Interviewer: The target is a DUF3237 domain-containing protein from Sphingomonadales.

Target sequence: MTPFGQPPLFSLRVLVEAPAALDPASGGPVRLVRITGGTVSGGLSGAILPGGTDWQELGPDGAIGIEARYLLELDSGARVELQSRGLRGAGASGFWSSIWLRTADSAHAALNQAQYLGLGRKLDDCVAIDVFALPQL

Starting minibinder: SVEEYYAGMSPEERREMMKMLEDITGSLEKFLESSARARRRMAGDPEARRRMRREADFHARQARMHLAILKRLKEELERLDRRS

Backbone model:
Amino acid sequence: MTPFGQPPLFSLRVLVEAPAALDPASGGPVRLVRITGGTVSGGLSGAILPGGTDWQELGPDGAIGIEARYLLELDSGARVELQSRGLRGAGASGFWSSIWLRTADSAHAALNQAQYLGLGRKLDDCVAIDVFALPQL
Amino acid sequence: SVEEYYAGMSPEERREMMKMLEDITGSLEKFLESSARARRRMAGDPEARRRMRREADFHARQARMHLAILKRLKEELERLDRRS
Repeated sequence: MTPFGQPPLFSLRVLVEAPAALDPASGGPVRLVRITGGTVSGGLSGAILPGGTDWQELGPDGAIGIEARYLLELDSGARVELQSRGLRGAGASGFWSSIWLRTADSAHAALNQAQYLGLGRKLDDCVAIDVFALPQL
Repeated sequence: SVEEYYAGMSPEERREMMKMLEDITGSLEKFLESSARARRRMAGDPEARRRMRREADFHARQARMHLAILKRLKEELERLDRRS
């Protein structure tokens, strides 16, 4: 699906470690997924810096709350903070998220003014995310 | 236009889009509720409280902007659905 008939502005391949659960026996109710790197391609191009996190919350029906935060470093050296909040349904590989971007780089200041959606897919070796701009009001 | 895009969707795609809008809107509403509760609980060092408040204000502003856009899109899709 391409929301609003538009291609993604950019795409991410987010490298992650296996989740570390608050209660290892149950795997929940909260778990930390560490982000170890990855790539940015498309309208933005660069890398994902290591050290980010996705704090996940397991719901009673098996759905997974996603709350991720990490830095992108673009080919120019500019840094962009990304925050993502979403929900992955029980057993689903795909999910939607609300994405917030913030940067101090003047060449990318427009990123601070827009709102974004992420279409994520959990793959064997990464989380692939296509990022789309929401229409401005 | 959103109307042209919606008209080109299959019924399955329309249901998926509406589900996505409902899920994200609900998630953001829960975030704002938690954020408001956390902001009320800020106490102690005035400098730390000002720093935490600035960050919380940024996150709340972003969530409200997202919600405004998503709620408008949801209303448009519901209006189009009633016409079909």

Designer: All structures and effects here come from a predictive model, not from measurement, and real binding may differ.

Interviewer: Take threonine in place of Phe31 in the binder's second helix, with methionine in place of Leu73 in its third. Is that an upgrade?

Designer: Yes, a large predicted upgrade, and this becomes the parent sequence. The smaller Thr31 keeps the contact with target Arg85 and trades Trp100 for Gly86. Met73 still meets target Phe4 but leaves Pro135. The whole binder shifts, and its Tyr6 gains a hydrogen bond to the backbone of target Pro3. That reseating may explain the gain, though neither swap can be credited alone.

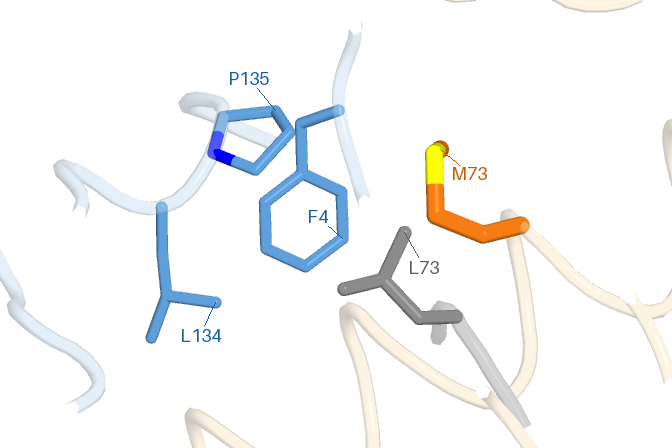
Methionine in place of Leu73 near target Phe4, Leu134 and Pro135, with the old side chain gray, the new one orange and target residues blue. Here and below, any dashes link polar atoms that lie close in one sampled model; the text follows the consensus of the predictions, so the two can differ.

Interviewer: Claim: phenylalanine in place of Glu13, isoleucine in place of Lys30 and threonine in place of His66 improve predicted binding. Agree or disagree?

Designer: Disagree; it's predicted to be far worse. Phe13 and Ile30 keep their contacts with target Met1 and Leu87. In the third helix, His66 hydrogen-bonds to target Ser98 and Gln115, while the shorter threonine keeps only the Ser98 bond. That lost reach is a plausible cause.

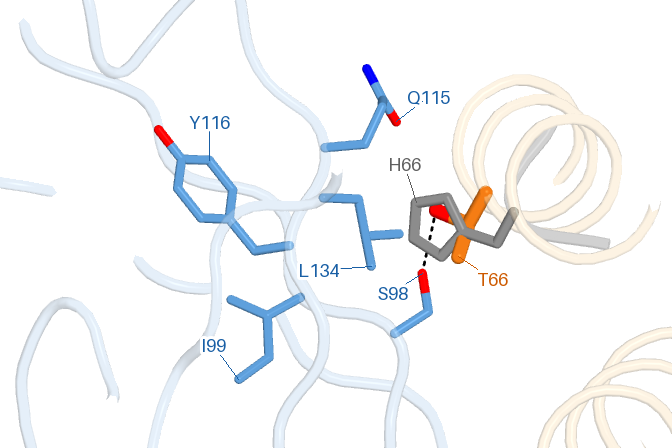
Threonine in place of His66, with target Ser98, Gln115 and Leu134.

Interviewer: Weaker or stronger: the binder with glycine in place of Tyr5, in the first helix?

Designer: Much weaker, the model predicts. Tyrosine hydrogen-bonds to the backbone of target Thr2 and lies against Phe4 and Gly5. Glycine has no side chain to do either, and the neighbouring Tyr6 loses its bond too. The ring seems to help hold the target's N-terminal loop.

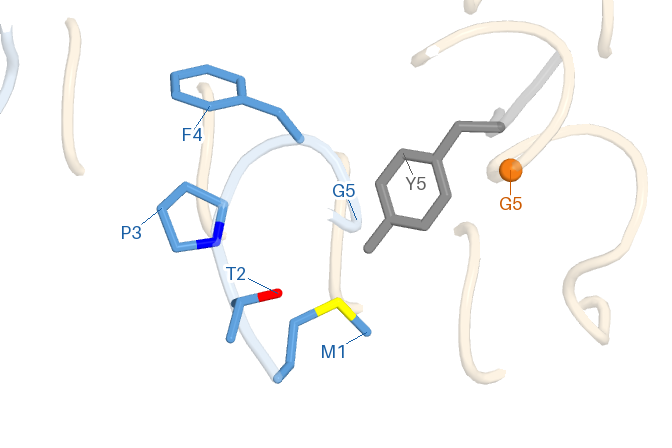
Glycine in place of Tyr5, beside target Met1 through Gly5.

Interviewer: What's the binding outcome of tryptophan in place of His59, in the third helix?

Designer: A predicted improvement, which is carried forward. Histidine hydrogen-bonds to target Gln83 and Arg85. Tryptophan gives up those bonds but covers both residues, plus Ser84, Ser98 and Trp100. Broad aromatic contact apparently suits these strands. Binder Arg41 also gains a salt bridge to target Glu57.

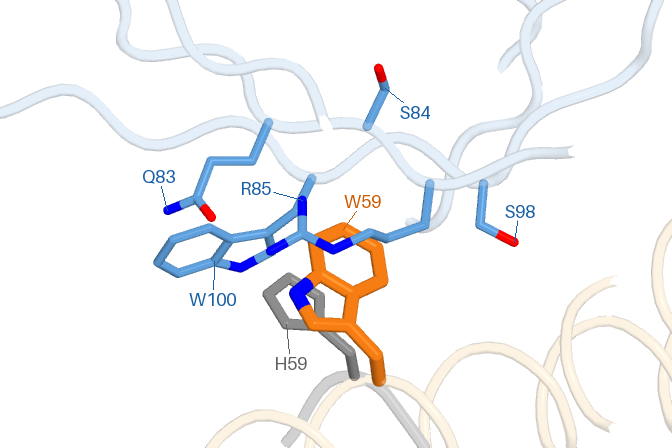
Tryptophan in place of His59, with target Gln83, Ser84, Arg85, Ser98 and Trp100.

Interviewer: Do glutamate in place of Tyr5, proline in place of Thr31 and aspartate in place of Glu55 favour binding or disfavour it?

Designer: They strongly disfavour it in the prediction, which can no longer place the binder reliably. The swaps remove the Tyr5 ring, put a helix breaker beside target Arg85 and Gly86, and shorten the acid that pairs with Arg85. Any of these could contribute.

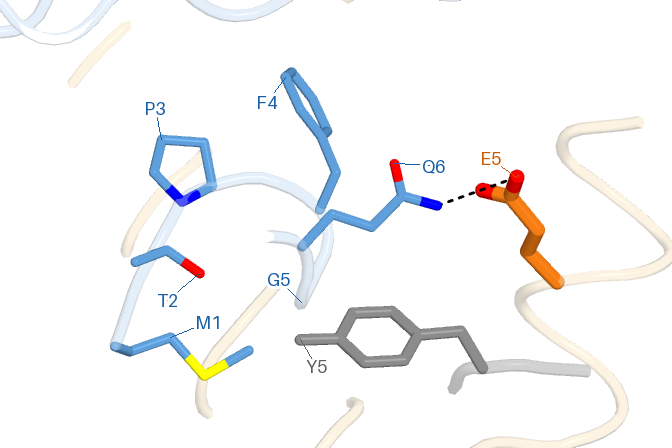
Glutamate in place of Tyr5, beside target Met1 through Gln6.

Interviewer: Any binding benefit from alanine in place of His66, methionine in place of Arg72 and isoleucine in place of Met73?

Designer: None. They're a large predicted liability. Ala66 loses both hydrogen bonds and only grazes target Leu134. Met72 still touches target Leu137 but loses arginine's bond to its backbone, and Ile73 drops target Pro3. Stripping polar contacts from the third helix probably matters.

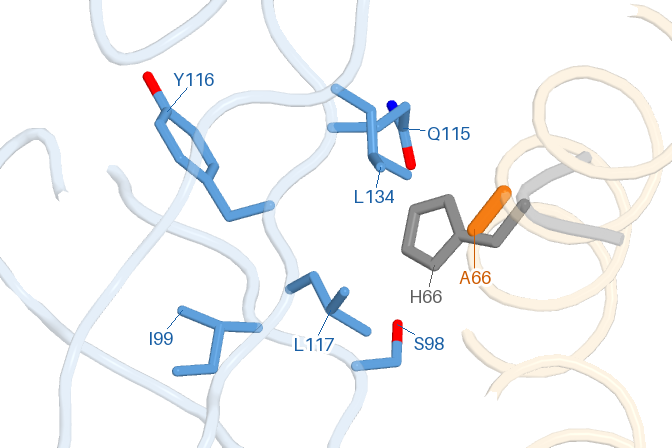
Alanine in place of His66, with target Ser98, Gln115, Leu117 and Leu134.

Interviewer: Is arginine in place of Phe58, also in the third helix, an upgrade?

Designer: No, a predicted downgrade. Phenylalanine rests against target Trp100, which arginine hardly reaches, and binder Glu55 loses its salt bridge to target Arg85. A nonpolar ring seems the better partner for that tryptophan.

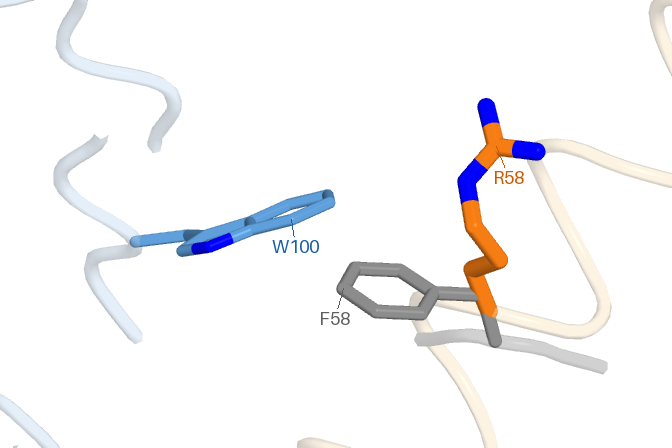
Arginine in place of Phe58, near target Trp100.

Interviewer: Claim: glycine in place of Tyr5, alanine in place of Lys30 and arginine in place of Met65 make a better predicted binder than the parent sequence. Agree or disagree?

Designer: Disagree; it's expected to bind far worse. Gly5 again loses hold of the target's N-terminal loop. Ala30 only brushes target Leu87, while Arg65 keeps methionine's contact with target Gln115. Given its earlier effect alone, the glycine could account for the drop.

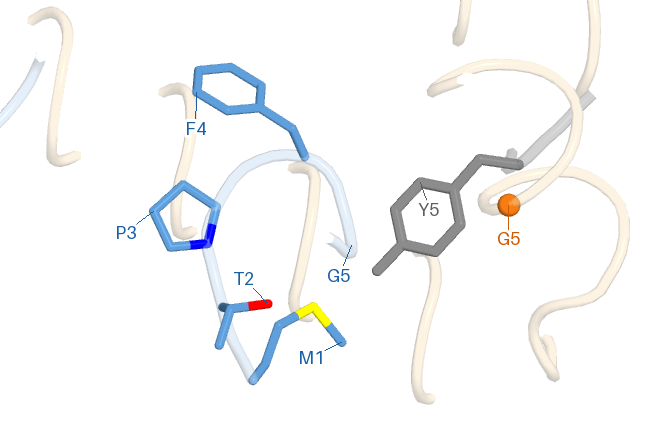
Glycine in place of Tyr5, with target Thr2, Pro3, Phe4 and Gly5.

Interviewer: Weaker or stronger: glutamate in place of Ser27, tyrosine in place of Trp59 and leucine in place of His66?

Designer: Far weaker by prediction, with no dependable binding position. A charge arrives where serine touches target Trp96, the ring at 59 shrinks, and leucine cannot make histidine's hydrogen bonds. Their effects can't be separated.

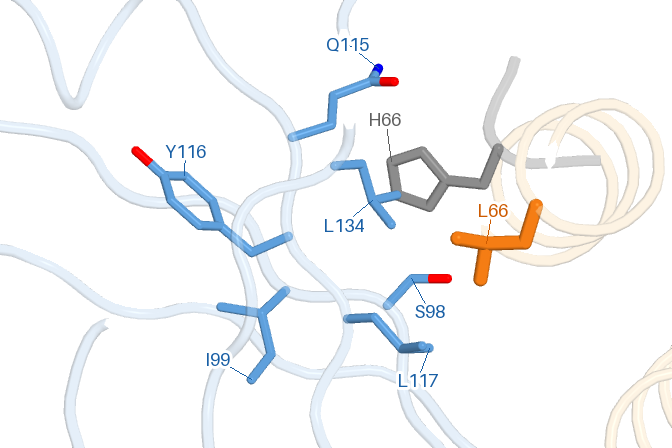
Leucine in place of His66, with target Ser98, Gln115, Leu117 and Leu134.

Interviewer: What's the binding outcome of alanine in place of Met9, in the loop after the first helix?

Designer: A large predicted reduction. Methionine only skims target Met1, so losing that contact explains little. But binder Tyr5 and Tyr6 both lose their hydrogen bonds to the target's backbone, suggesting that Met9 helps position them.

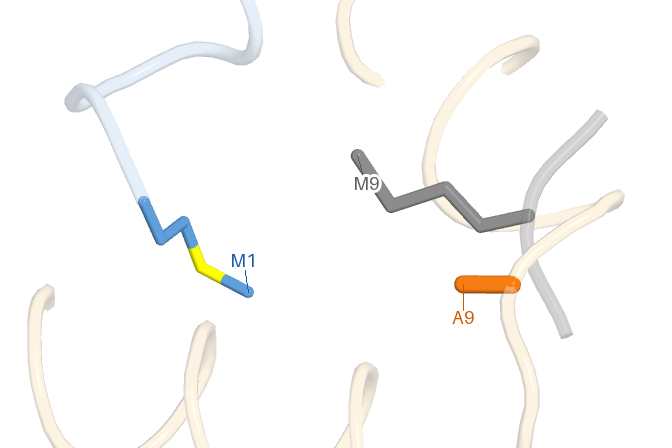
Alanine in place of Met9, near target Met1.

Interviewer: Does tyrosine in place of Met42, in the second helix, favour binding or disfavour it?

Designer: Neither, the model suggests, so the parent sequence stays. Neither side chain makes lasting contact with the target. Binder Gln62 loses a hydrogen bond to target Gln115, at no apparent cost.

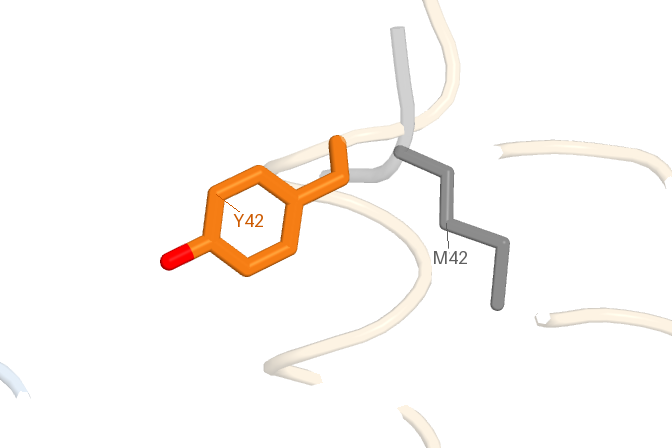
Tyrosine in place of Met42, with no target residue close enough to draw.

Interviewer: Any benefit from methionine in place of Ser34 and threonine in place of Ser35, along with tyrosine in place of Met42?

Designer: Yes, a predicted benefit, and all three join the parent sequence. The second helix's two serines offer the target little. The long, flexible Met34 reaches target Gly65, Arg85 and Leu87, and Thr35 hydrogen-bonds to Arg85. Tyr42 is neutral alone and still makes no steady contact, so the other two are the likely source. The gain comes despite Glu55 losing its salt bridge and Trp59 leaving target Trp100.

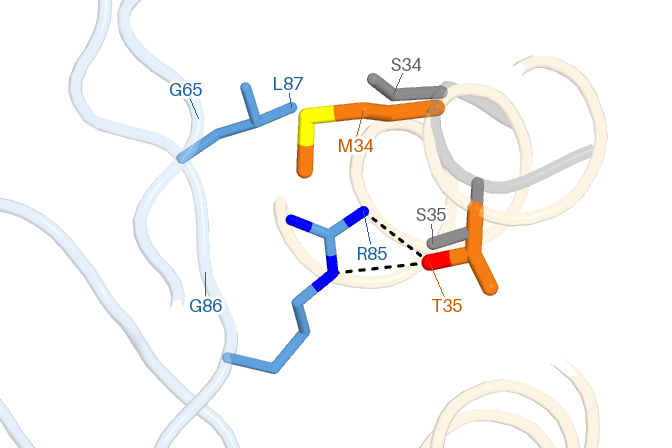
Methionine in place of Ser34 and threonine in place of Ser35, with target Gly65, Arg85, Gly86 and Leu87.

Interviewer: Is tyrosine in place of both Arg37 and Phe58 an upgrade?

Designer: No, a large predicted downgrade. Tyr37, in the second helix, fits more closely against target Pro60, but Tyr58 loses target Trp100. Binder Tyr5 and Tyr6 also stop resting on target Pro3. The added hydroxyl at 58 may be unwelcome, though it isn't tested alone.

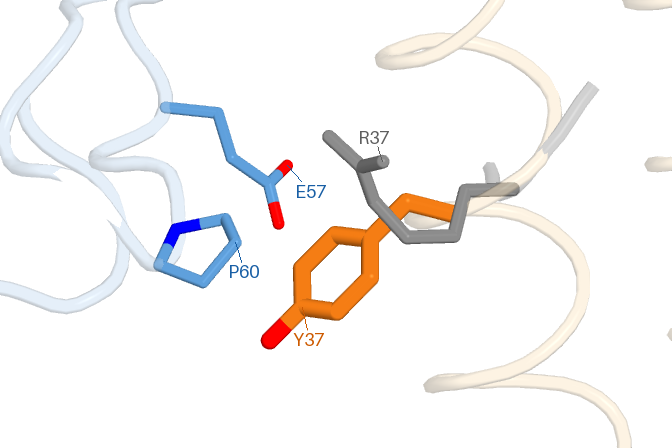
Tyrosine in place of Arg37, with target Glu57 and Pro60.

Interviewer: Claim: glutamine in place of Glu13, early in the second helix, improves predicted binding. Agree or disagree?

Designer: Disagree; it's predicted to be about equal, and isn't kept. Both similarly sized side chains touch target Met1, so the negative charge seems dispensable.

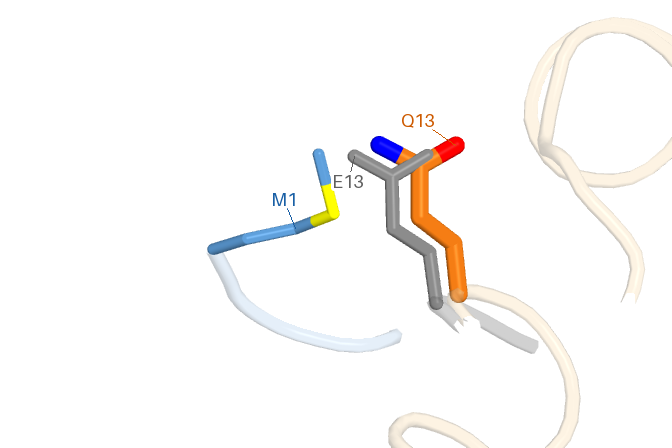
Glutamine in place of Glu13, beside target Met1.

Interviewer: Weaker or stronger: glycine in place of Lys30, arginine in place of Phe58 and lysine in place of Met65?

Designer: Much weaker, as modelled. Arg58 does touch target Trp100 this time, but sits near the like charge of target Arg102. Lys65 keeps little of the contact with target Gln115. Position 30 hardly meets the target either way, though glycine may loosen the helix.

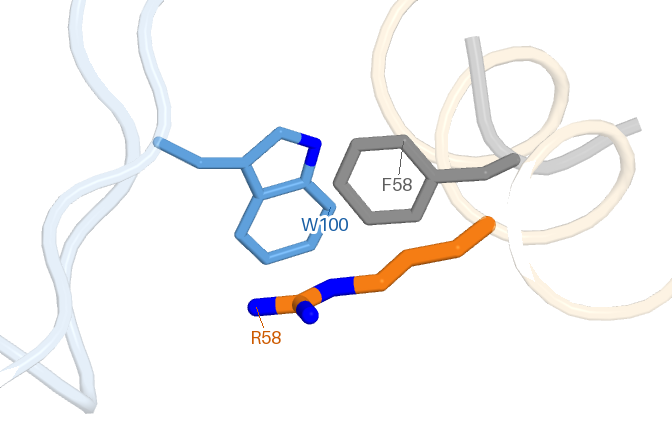
Arginine in place of Phe58, beside target Trp100.

Interviewer: What's the binding outcome of isoleucine in place of Tyr5, phenylalanine in place of Lys30 and arginine in place of Met34?

Designer: A large predicted reduction. Ile5 touches target Phe4 but lacks the hydroxyl to bond with Thr2. Arg34 gives up methionine's contacts with target Arg85 and Leu87. Phe30 settles against Leu87, which apparently doesn't make up for those losses.

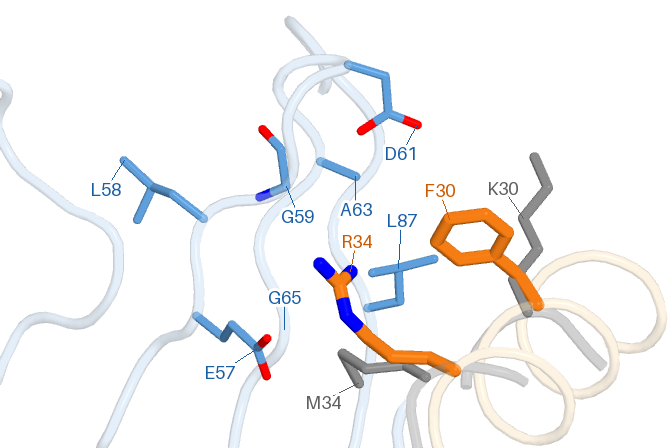
Arginine in place of Met34 and phenylalanine in place of Lys30, with target Glu57, Gly65 and Leu87.

Interviewer: Do arginine in place of Glu13, glutamate in place of Trp59 and leucine in place of Met65 favour binding or disfavour it?

Designer: They're predicted to disfavour it strongly. Glu59 forms a salt bridge with target Arg85, but lies near the negative target Glu67 and loses tryptophan's broad coverage, probably a poor exchange. Arg13 leaves target Met1, while Leu65 stays against target Gln115.

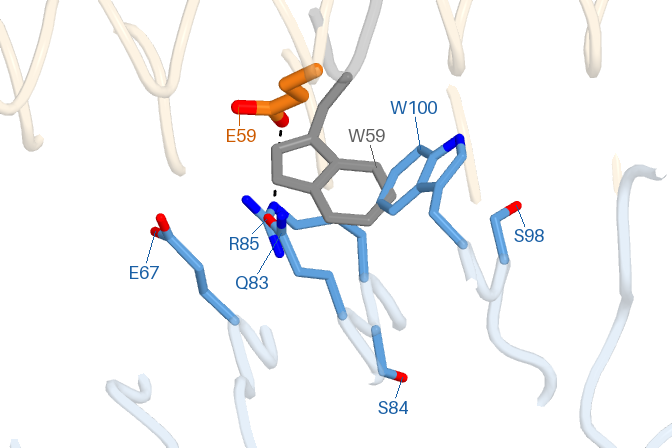
Glutamate in place of Trp59, with target Glu67, Gln83, Arg85 and Ser98.

Interviewer: Any binding benefit from glycine in place of both Tyr5 and Lys30?

Designer: None. It's a predicted liability. Gly5 forfeits the bond to target Thr2 and the contacts with Pro3 and Gly5, while position 30 remains marginal. The drop is smaller than in the earlier Gly5 steps, and the contacts don't say why.

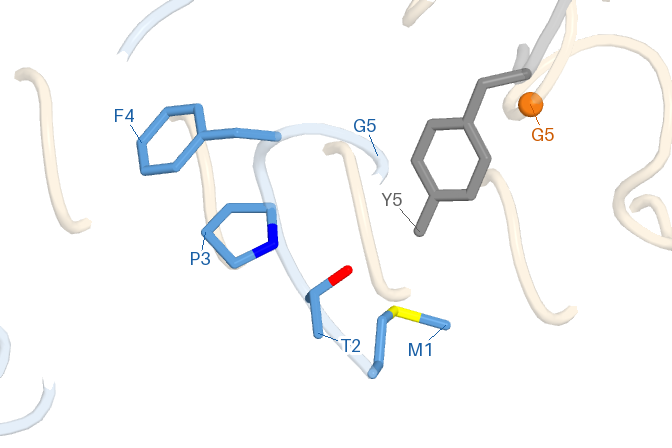
Glycine in place of Tyr5, near target Met1 through Gly5.

Interviewer: Which design comes out best overall?

Designer: The one carrying Thr31, Met34, Thr35, Tyr42, Trp59 and Met73. It's predicted to bind far better than the start, with a confidently modelled interface.

Final sequence: SVEEYYAGMSPEERREMMKMLEDITGSLEKTLEMTARARRRYAGDPEARRRMRREADFWARQARMHLAILKRMKEELERLDRRS

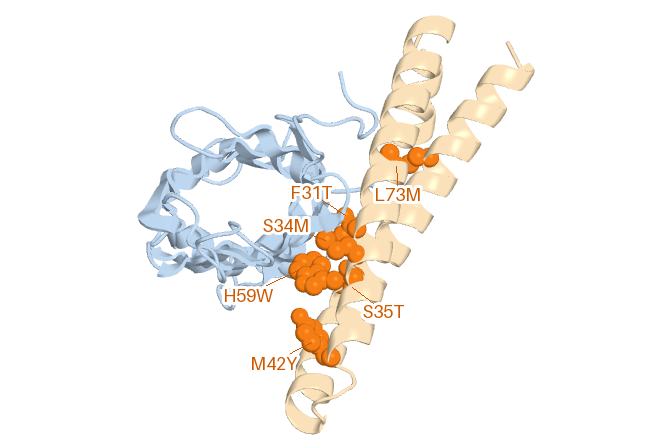
The final complex, with the target pale blue, the binder pale orange and side chains that differ from the start as orange spheres.

Interviewer: What does this target want from a binder?

Designer: The predictions favour holding both its N-terminal loop and its strands. For the loop, they favour tyrosine at binder position 5, offering a ring and a hydrogen bond, with Tyr6 beside it and Met9 apparently in support.

On the strands, they favour a broad aromatic, tryptophan, at 59 and a nonpolar ring at 58 against target Trp100. Around target Arg85, the favoured set is a small Thr31, a long hydrophobic Met34 and a hydrogen-bonding Thr35. His66 bridges target Ser98 and Gln115, and Met73 touches target Phe4 and Pro135. Evidence for these last five comes only from combined swaps.

Position 42 tolerates tyrosine and 13 tolerates glutamine. The predictions argue against removing Tyr5, shortening Met9 or putting arginine at 58. Less directly, they discourage charges at 34 and 59, proline at 31 and losing His66's hydrogen bonds.